Scientist: The target is a bacterial IraD/Gp25-like domain-containing protein. Its site is a helical surface flanked by loops, and our binder has 69 residues.

Target: MSGNESFLGTGFSFPISVDNTGNIAQSRYENSIADSIHIILSTSRGERVMRPDFGCNLNDLVFAPNNARTLALAKHYVEEALTRWEHRIVLQDVSVQSDPDRENQINVKIRYLVRSVNTYFNMVYPFYLERGELDTQSQLG

Starting binder: MNNEEITIKMTWDEVEILNTIVQEEIDELYEEIQEYRERGEDPEILKELEREFDIALDAHRSLLRALMQ

Colleague: All structures and binding outcomes here are computed, not measured. The binder's first helix lies along target Y29, R84 to R88 and S116; its second meets target A25, R28 and F54. Each variant builds on the incumbent, the best design so far. Changes refer to the binder, and the residues they touch belong to the target.

Scientist: Binder Y30 rests against target A25, Q26, Y29, S116 and V117, and R37 hydrogen-bonds to G22's backbone. Would Y30I/R37A be an upgrade?

Colleague: No, a large predicted downgrade, with no reliable placement on the target. Isoleucine probably cannot cover the ring's broad footprint, though the arginine is lost too.

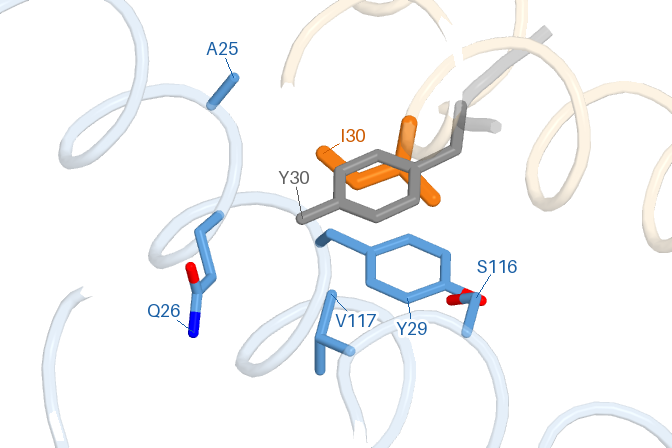
Y30I beside target A25, Q26, Y29, S116 and V117, with old side chains gray, new ones orange and target residues blue. Only one of the repeated predictions is pictured each time, with dashes for its possible hydrogen bonds; the text follows the consensus of the predictions, so the two can differ.

Scientist: Evaluate Q23M/Y30F. Binder Q23 hydrogen-bonds to the target backbone at W85 and H87, and Y30 occupies that same patch.

Colleague: A much worse predicted binder, with an uncertain position. Methionine cannot replace the amide's hydrogen bonds, although tyrosine's missing hydroxyl could also matter.

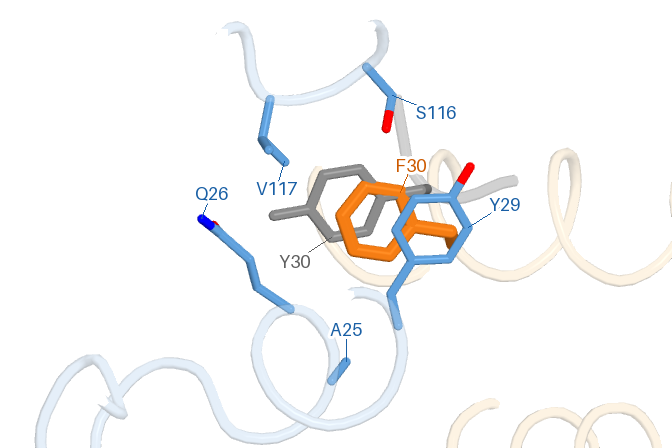
Y30F beside target A25, Q26, Y29, S116 and V117.

Scientist: Is W12F/Q34L/R37A/D54N favourable? Binder W12 contacts target R51 and P52, Q34 grazes N23, R37 holds G22, and D54 salt-bridges R28.

Colleague: Favourable in the prediction, so it becomes the incumbent. F12 sits against target P52, F54 and W85, perhaps suiting those aromatic neighbours better. L34 brushes V117, A37 brushes V18, and N54 hydrogen-bonds to R28. No single change can take credit, but R37A's presence points suspicion at Y30I earlier.

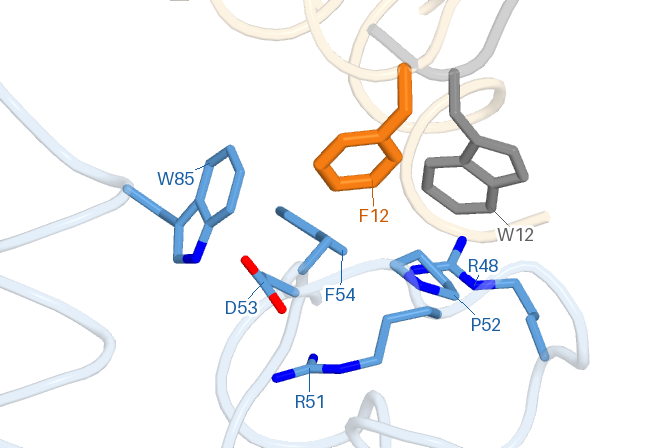
W12F beside target R51, P52, F54 and W85.

Scientist: Does F12L/E38D/L57F/M68F weaken or strengthen binding? Binder F12 has those new contacts, E38 skims target V18, L57 meets R28, and M68 meets I39 and F54.

Colleague: It greatly weakens predicted binding, and no dependable complex emerges. Removing one ring and adding two elsewhere may spoil the fit.

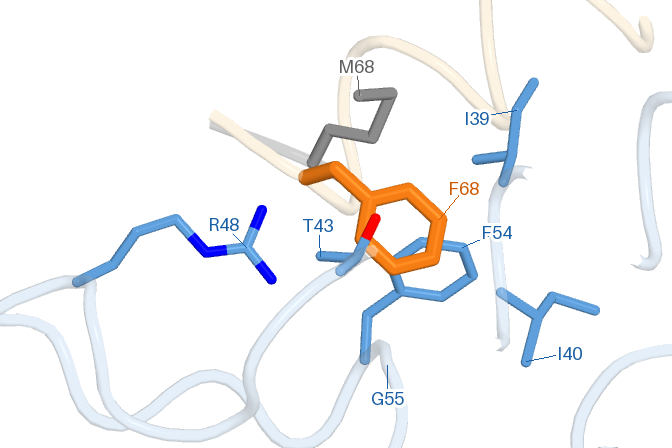
M68F overlaid on the earlier design's pose, near target I39, T43 and F54.

Scientist: Tell me what T20D/L57D does to affinity. Binder T20 leans on target H87, and L57 on R28.

Colleague: It lowers predicted affinity sharply, leaving the docking unresolved. Aspartate near arginine sounds attractive, but both changes put charge where side chains were packed, which probably costs favourable contact with water.

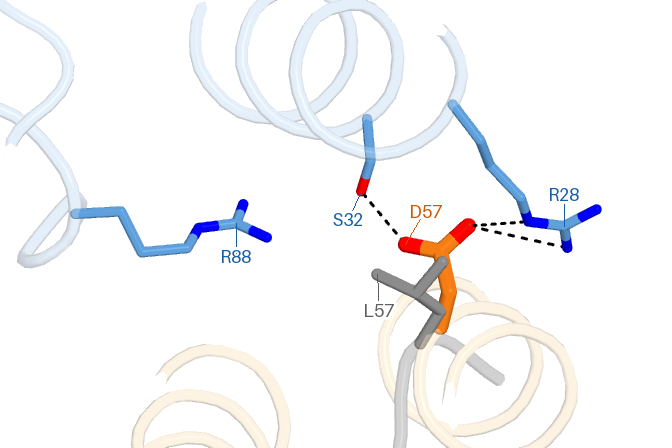
L57D near target R28, S32 and R88.

Scientist: Binder F53 lies against target A25 and Y29, and N54 hydrogen-bonds to R28. Would F53N/N54V be an upgrade?

Colleague: No, a steep predicted downgrade, without a convincing binding mode. Asparagine offers little nonpolar surface and valine's side chain cannot hydrogen-bond, so either could be responsible.

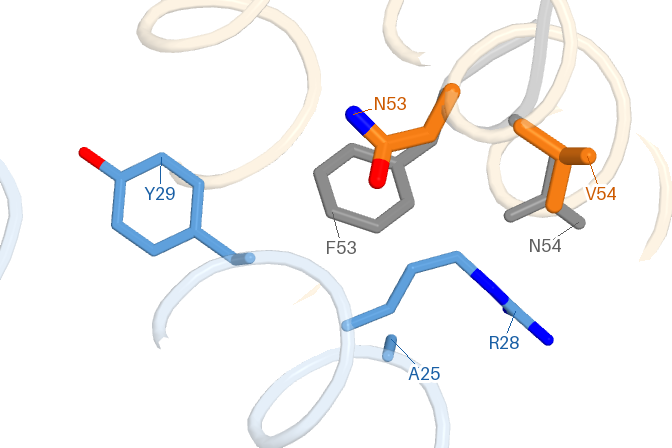
F53N/N54V beside target A25, R28 and Y29.

Scientist: Evaluate E25K/I33V. Binder E25 has no lasting target contact, and I33 just reaches A25.

Colleague: A better predicted binder, and the new incumbent. K25 also stays clear, while V33 lightly touches target T21 and A25. These contacts do little to explain the gain.

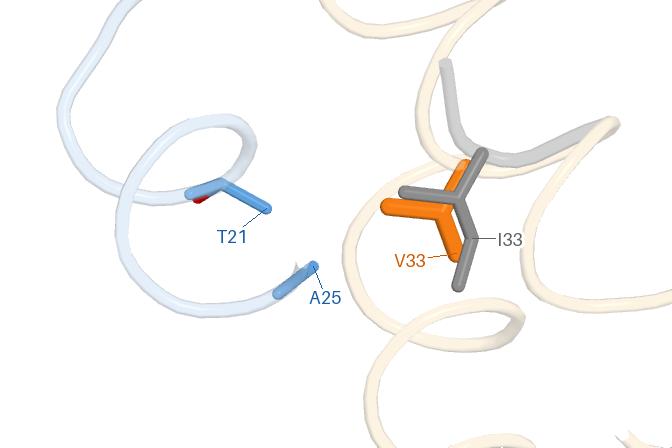
I33V near target T21 and A25.

Scientist: Is E5P/M68A favourable or unfavourable? Binder E5 sits in a loop without steady target contact; M68 touches target I39 and F54.

Colleague: Neither; the prediction is about neutral, so the incumbent stays. P5 remains uninvolved, and A68 keeps target F54 but loses I39. Binder L64 picks up I39 and F12 gains R51, which may compensate.

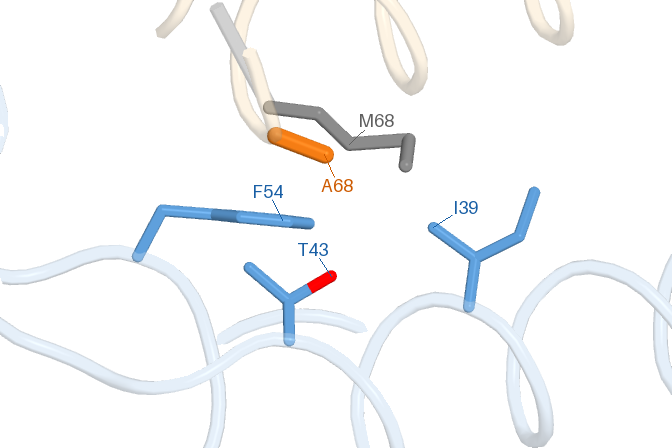
M68A near target I39, T43 and F54.

Scientist: Does E31I/F53Y/L64V/L67M weaken or strengthen binding? Binder E31 contacts target S116, F53 meets A25 and Y29, L64 meets S36 and F54, and L67 meets F54 and W85.

Colleague: It weakens predicted binding severely, and the placement is unreliable. These substitutions look mild, but an added hydroxyl and two reshaped leucine sites may disturb closely fitted nonpolar surfaces.

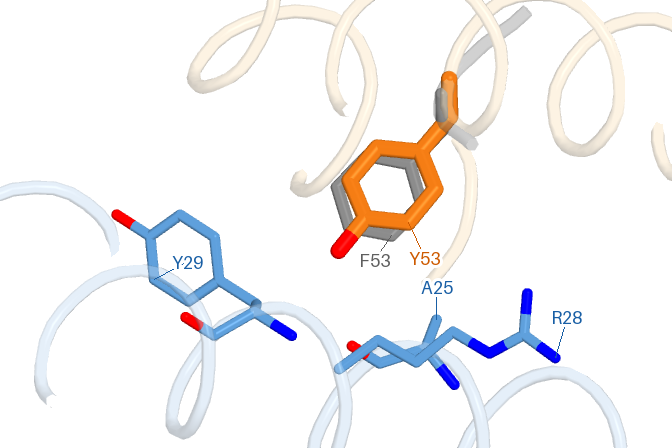
F53Y overlaid on the earlier design's pose, beside target A25, R28 and Y29.

Scientist: What does Q23K/E50D do to affinity? Binder Q23 makes its backbone hydrogen bonds, and E50 rests on target T21.

Colleague: It lowers predicted affinity greatly. K23 only skims target W85 and H87, without those bonds. Binder F12 and E16 lose W85, and T20 loses H87. D50 keeps T21 and gains a salt bridge to R28, but this and a few added contacts elsewhere fall short. Glutamine probably secures that whole stretch.

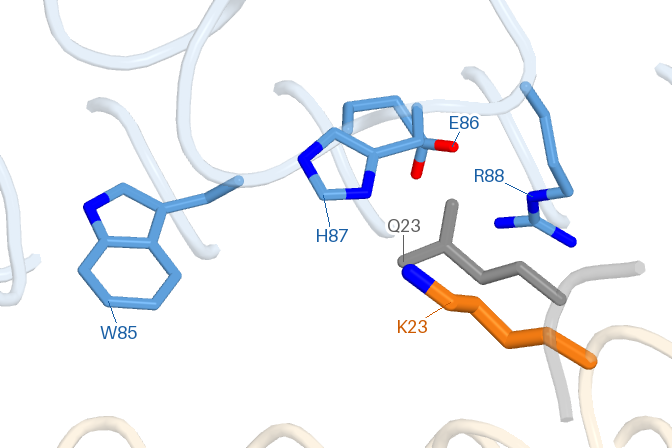
Q23K beside target W85, E86, H87 and R88.

Scientist: Would T20L/Q23D/Y30N/M68W be an upgrade? Binder T20 and Q23 engage the target's H87 loop, Y30 covers the Y29 patch, and M68 touches I39 and F54.

Colleague: No, a major predicted downgrade, with no trustworthy docking. Among several possible causes, aspartate is shorter than glutamine and lacks its hydrogen-bond donor, while asparagine gives up tyrosine's ring.

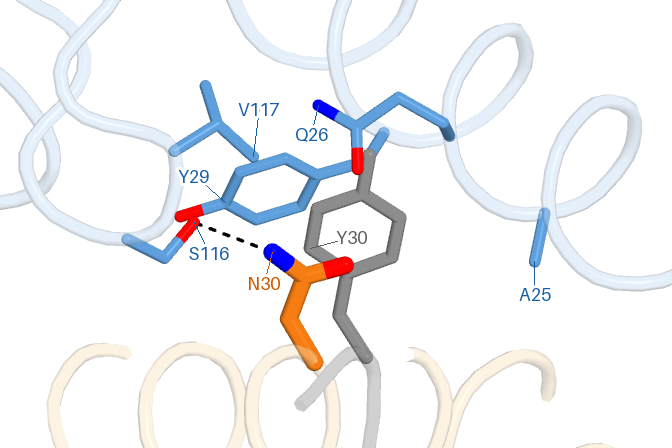
Y30N beside target A25, Q26, Y29, S116 and V117.

Scientist: Evaluate L34Q/F53L. Binder L34 grazes target G22 and V117, while F53 contacts A25 and Y29.

Colleague: A far worse predicted binder. Q34 brushes target Q26 and V117; L53 loses Y29 and hardly reaches A25. Binder D27, Y30 and L46 each shed a packing contact too. Since Q34 merely restores the starting residue, the missing ring is the likelier cause.

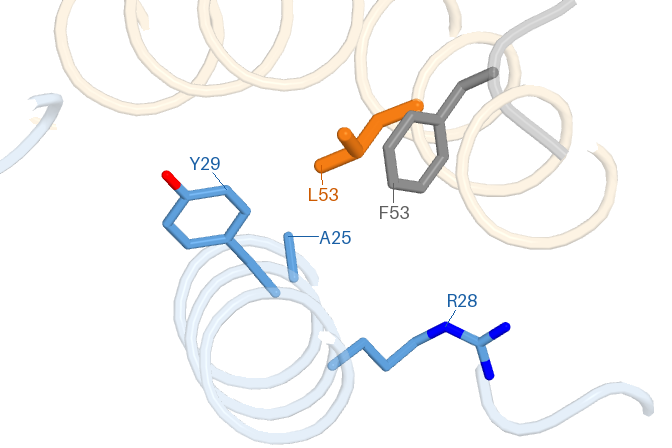
F53L beside target A25, R28 and Y29.

Scientist: Is E16L/T20K/E50K/F53W favourable? Binder E16 salt-bridges target R84 and touches W85, T20 meets H87, E50 meets T21, and F53 meets A25 and Y29.

Colleague: Strongly unfavourable in the prediction, which cannot settle on a complex. Leucine cannot form the salt bridge, two lysines approach an arginine-rich site, and tryptophan may be too bulky. Any could contribute.

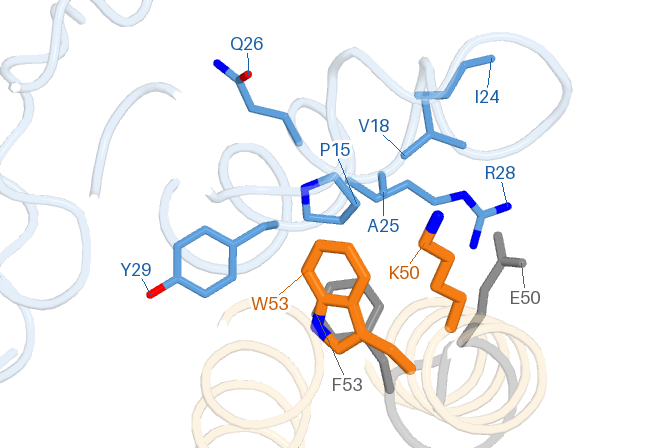
F53W/E50K near target V18, A25, R28 and Y29.

Scientist: Does E31V/E50T weaken or strengthen binding? Binder E31 lies against target S116, and E50 against T21.

Colleague: It strengthens predicted binding and becomes the incumbent. V31 and T50 keep the same partners. Compact, uncharged side chains may sit more comfortably against these small residues, though the contacts alone don't show why.

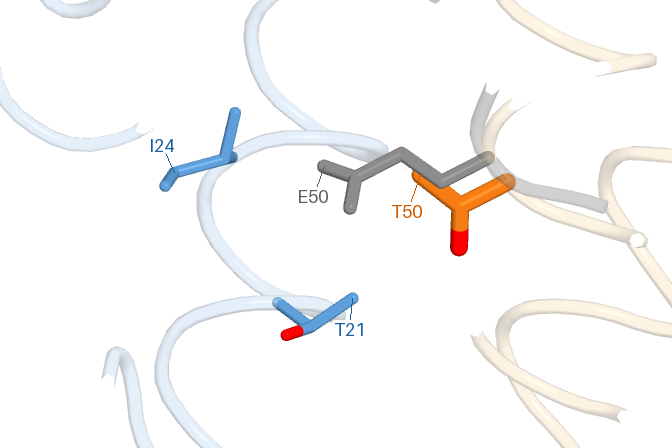
E50T near target T21 and I24.

Scientist: Tell me what Y30M/F53M/L64S/M68E does to affinity. Binder Y30 and F53 both contact target A25 and Y29, while L64 and M68 both contact F54.

Colleague: It lowers predicted affinity drastically, and the binder's position is doubtful. Flexible chains replace both rings and polar groups replace nonpolar ones, probably undermining two patches at once.

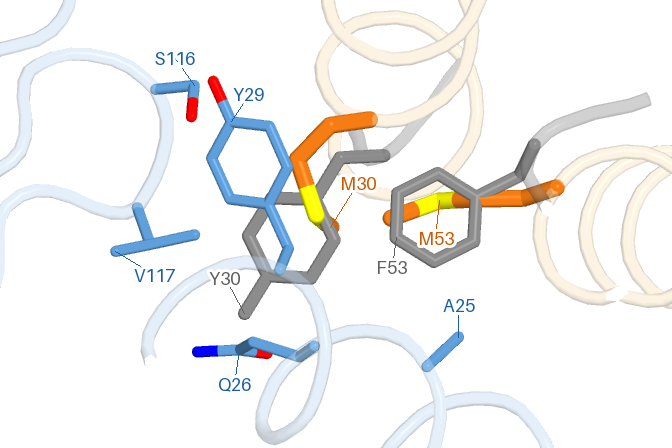
Y30M/F53M beside target A25, Q26, Y29, S116 and V117.

Scientist: Binder D27 hydrogen-bonds to target Y29 and touches R88 and S116; V31 also touches S116. Would D27Y/V31L be an upgrade?

Colleague: No, a large predicted downgrade. Y27 lies against target R115 and S116, giving up Y29 and R88, and L31 scarcely reaches S116. Binder L64 gains I39, but L67 loses W85. The lost hydrogen bond and added bulk are plausible causes.

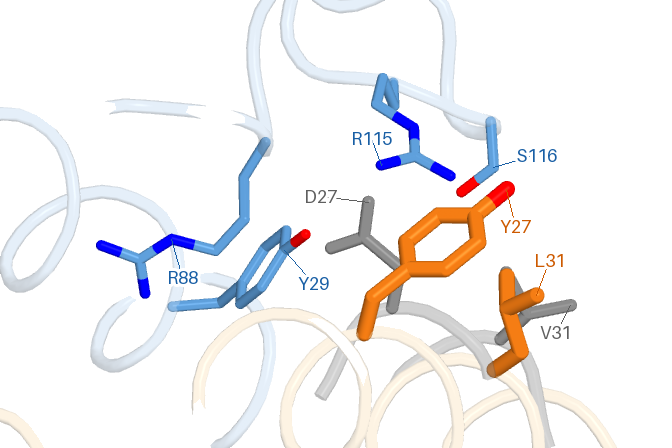
D27Y/V31L beside target Y29, R88, R115 and S116.

Scientist: Which design comes out best overall?

Colleague: The one carrying W12F/E25K/E31V/I33V/Q34L/R37A/E50T/D54N. It is predicted to bind far better than the start, with a confidently modelled interface.

Final binder: MNNEEITIKMTFDEVEILNTIVQEKIDELYVEVLEYAERGEDPEILKELTREFNIALDAHRSLLRALMQ

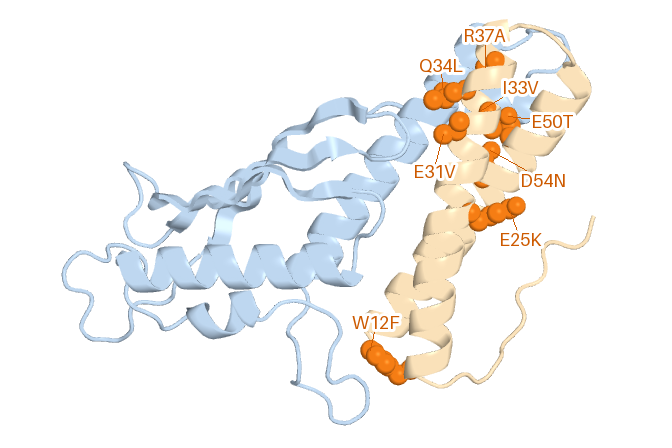
The final complex, with the target pale blue, the binder pale orange and side chains differing from the start as orange spheres.

Scientist: So what does this target want from a binder?

Colleague: Changes always came in groups, so single-position preferences are inferences. The predictions favor binder Y30 and F53 against target A25 and Y29, with D27 hydrogen-bonding to Y29. They favor Q23's amide at the backbone of target W85 and H87, supported by T20 against H87 and E16's salt bridge to R84.

Around target F54, they favor nonpolar binder residues F12, L64 and L67, while position 68 tolerates alanine. Target R28 suits binder L57 alongside hydrogen-bonding N54 and salt-bridging D58. Compact, uncharged residues suit binder positions 31 and 50.

Avoid replacing binder Q23, Y30 or F53, even with close relatives, since every variant that does so is predicted to bind far worse. Be wary also of bulk at binder position 27 and of charge at 20 or 57.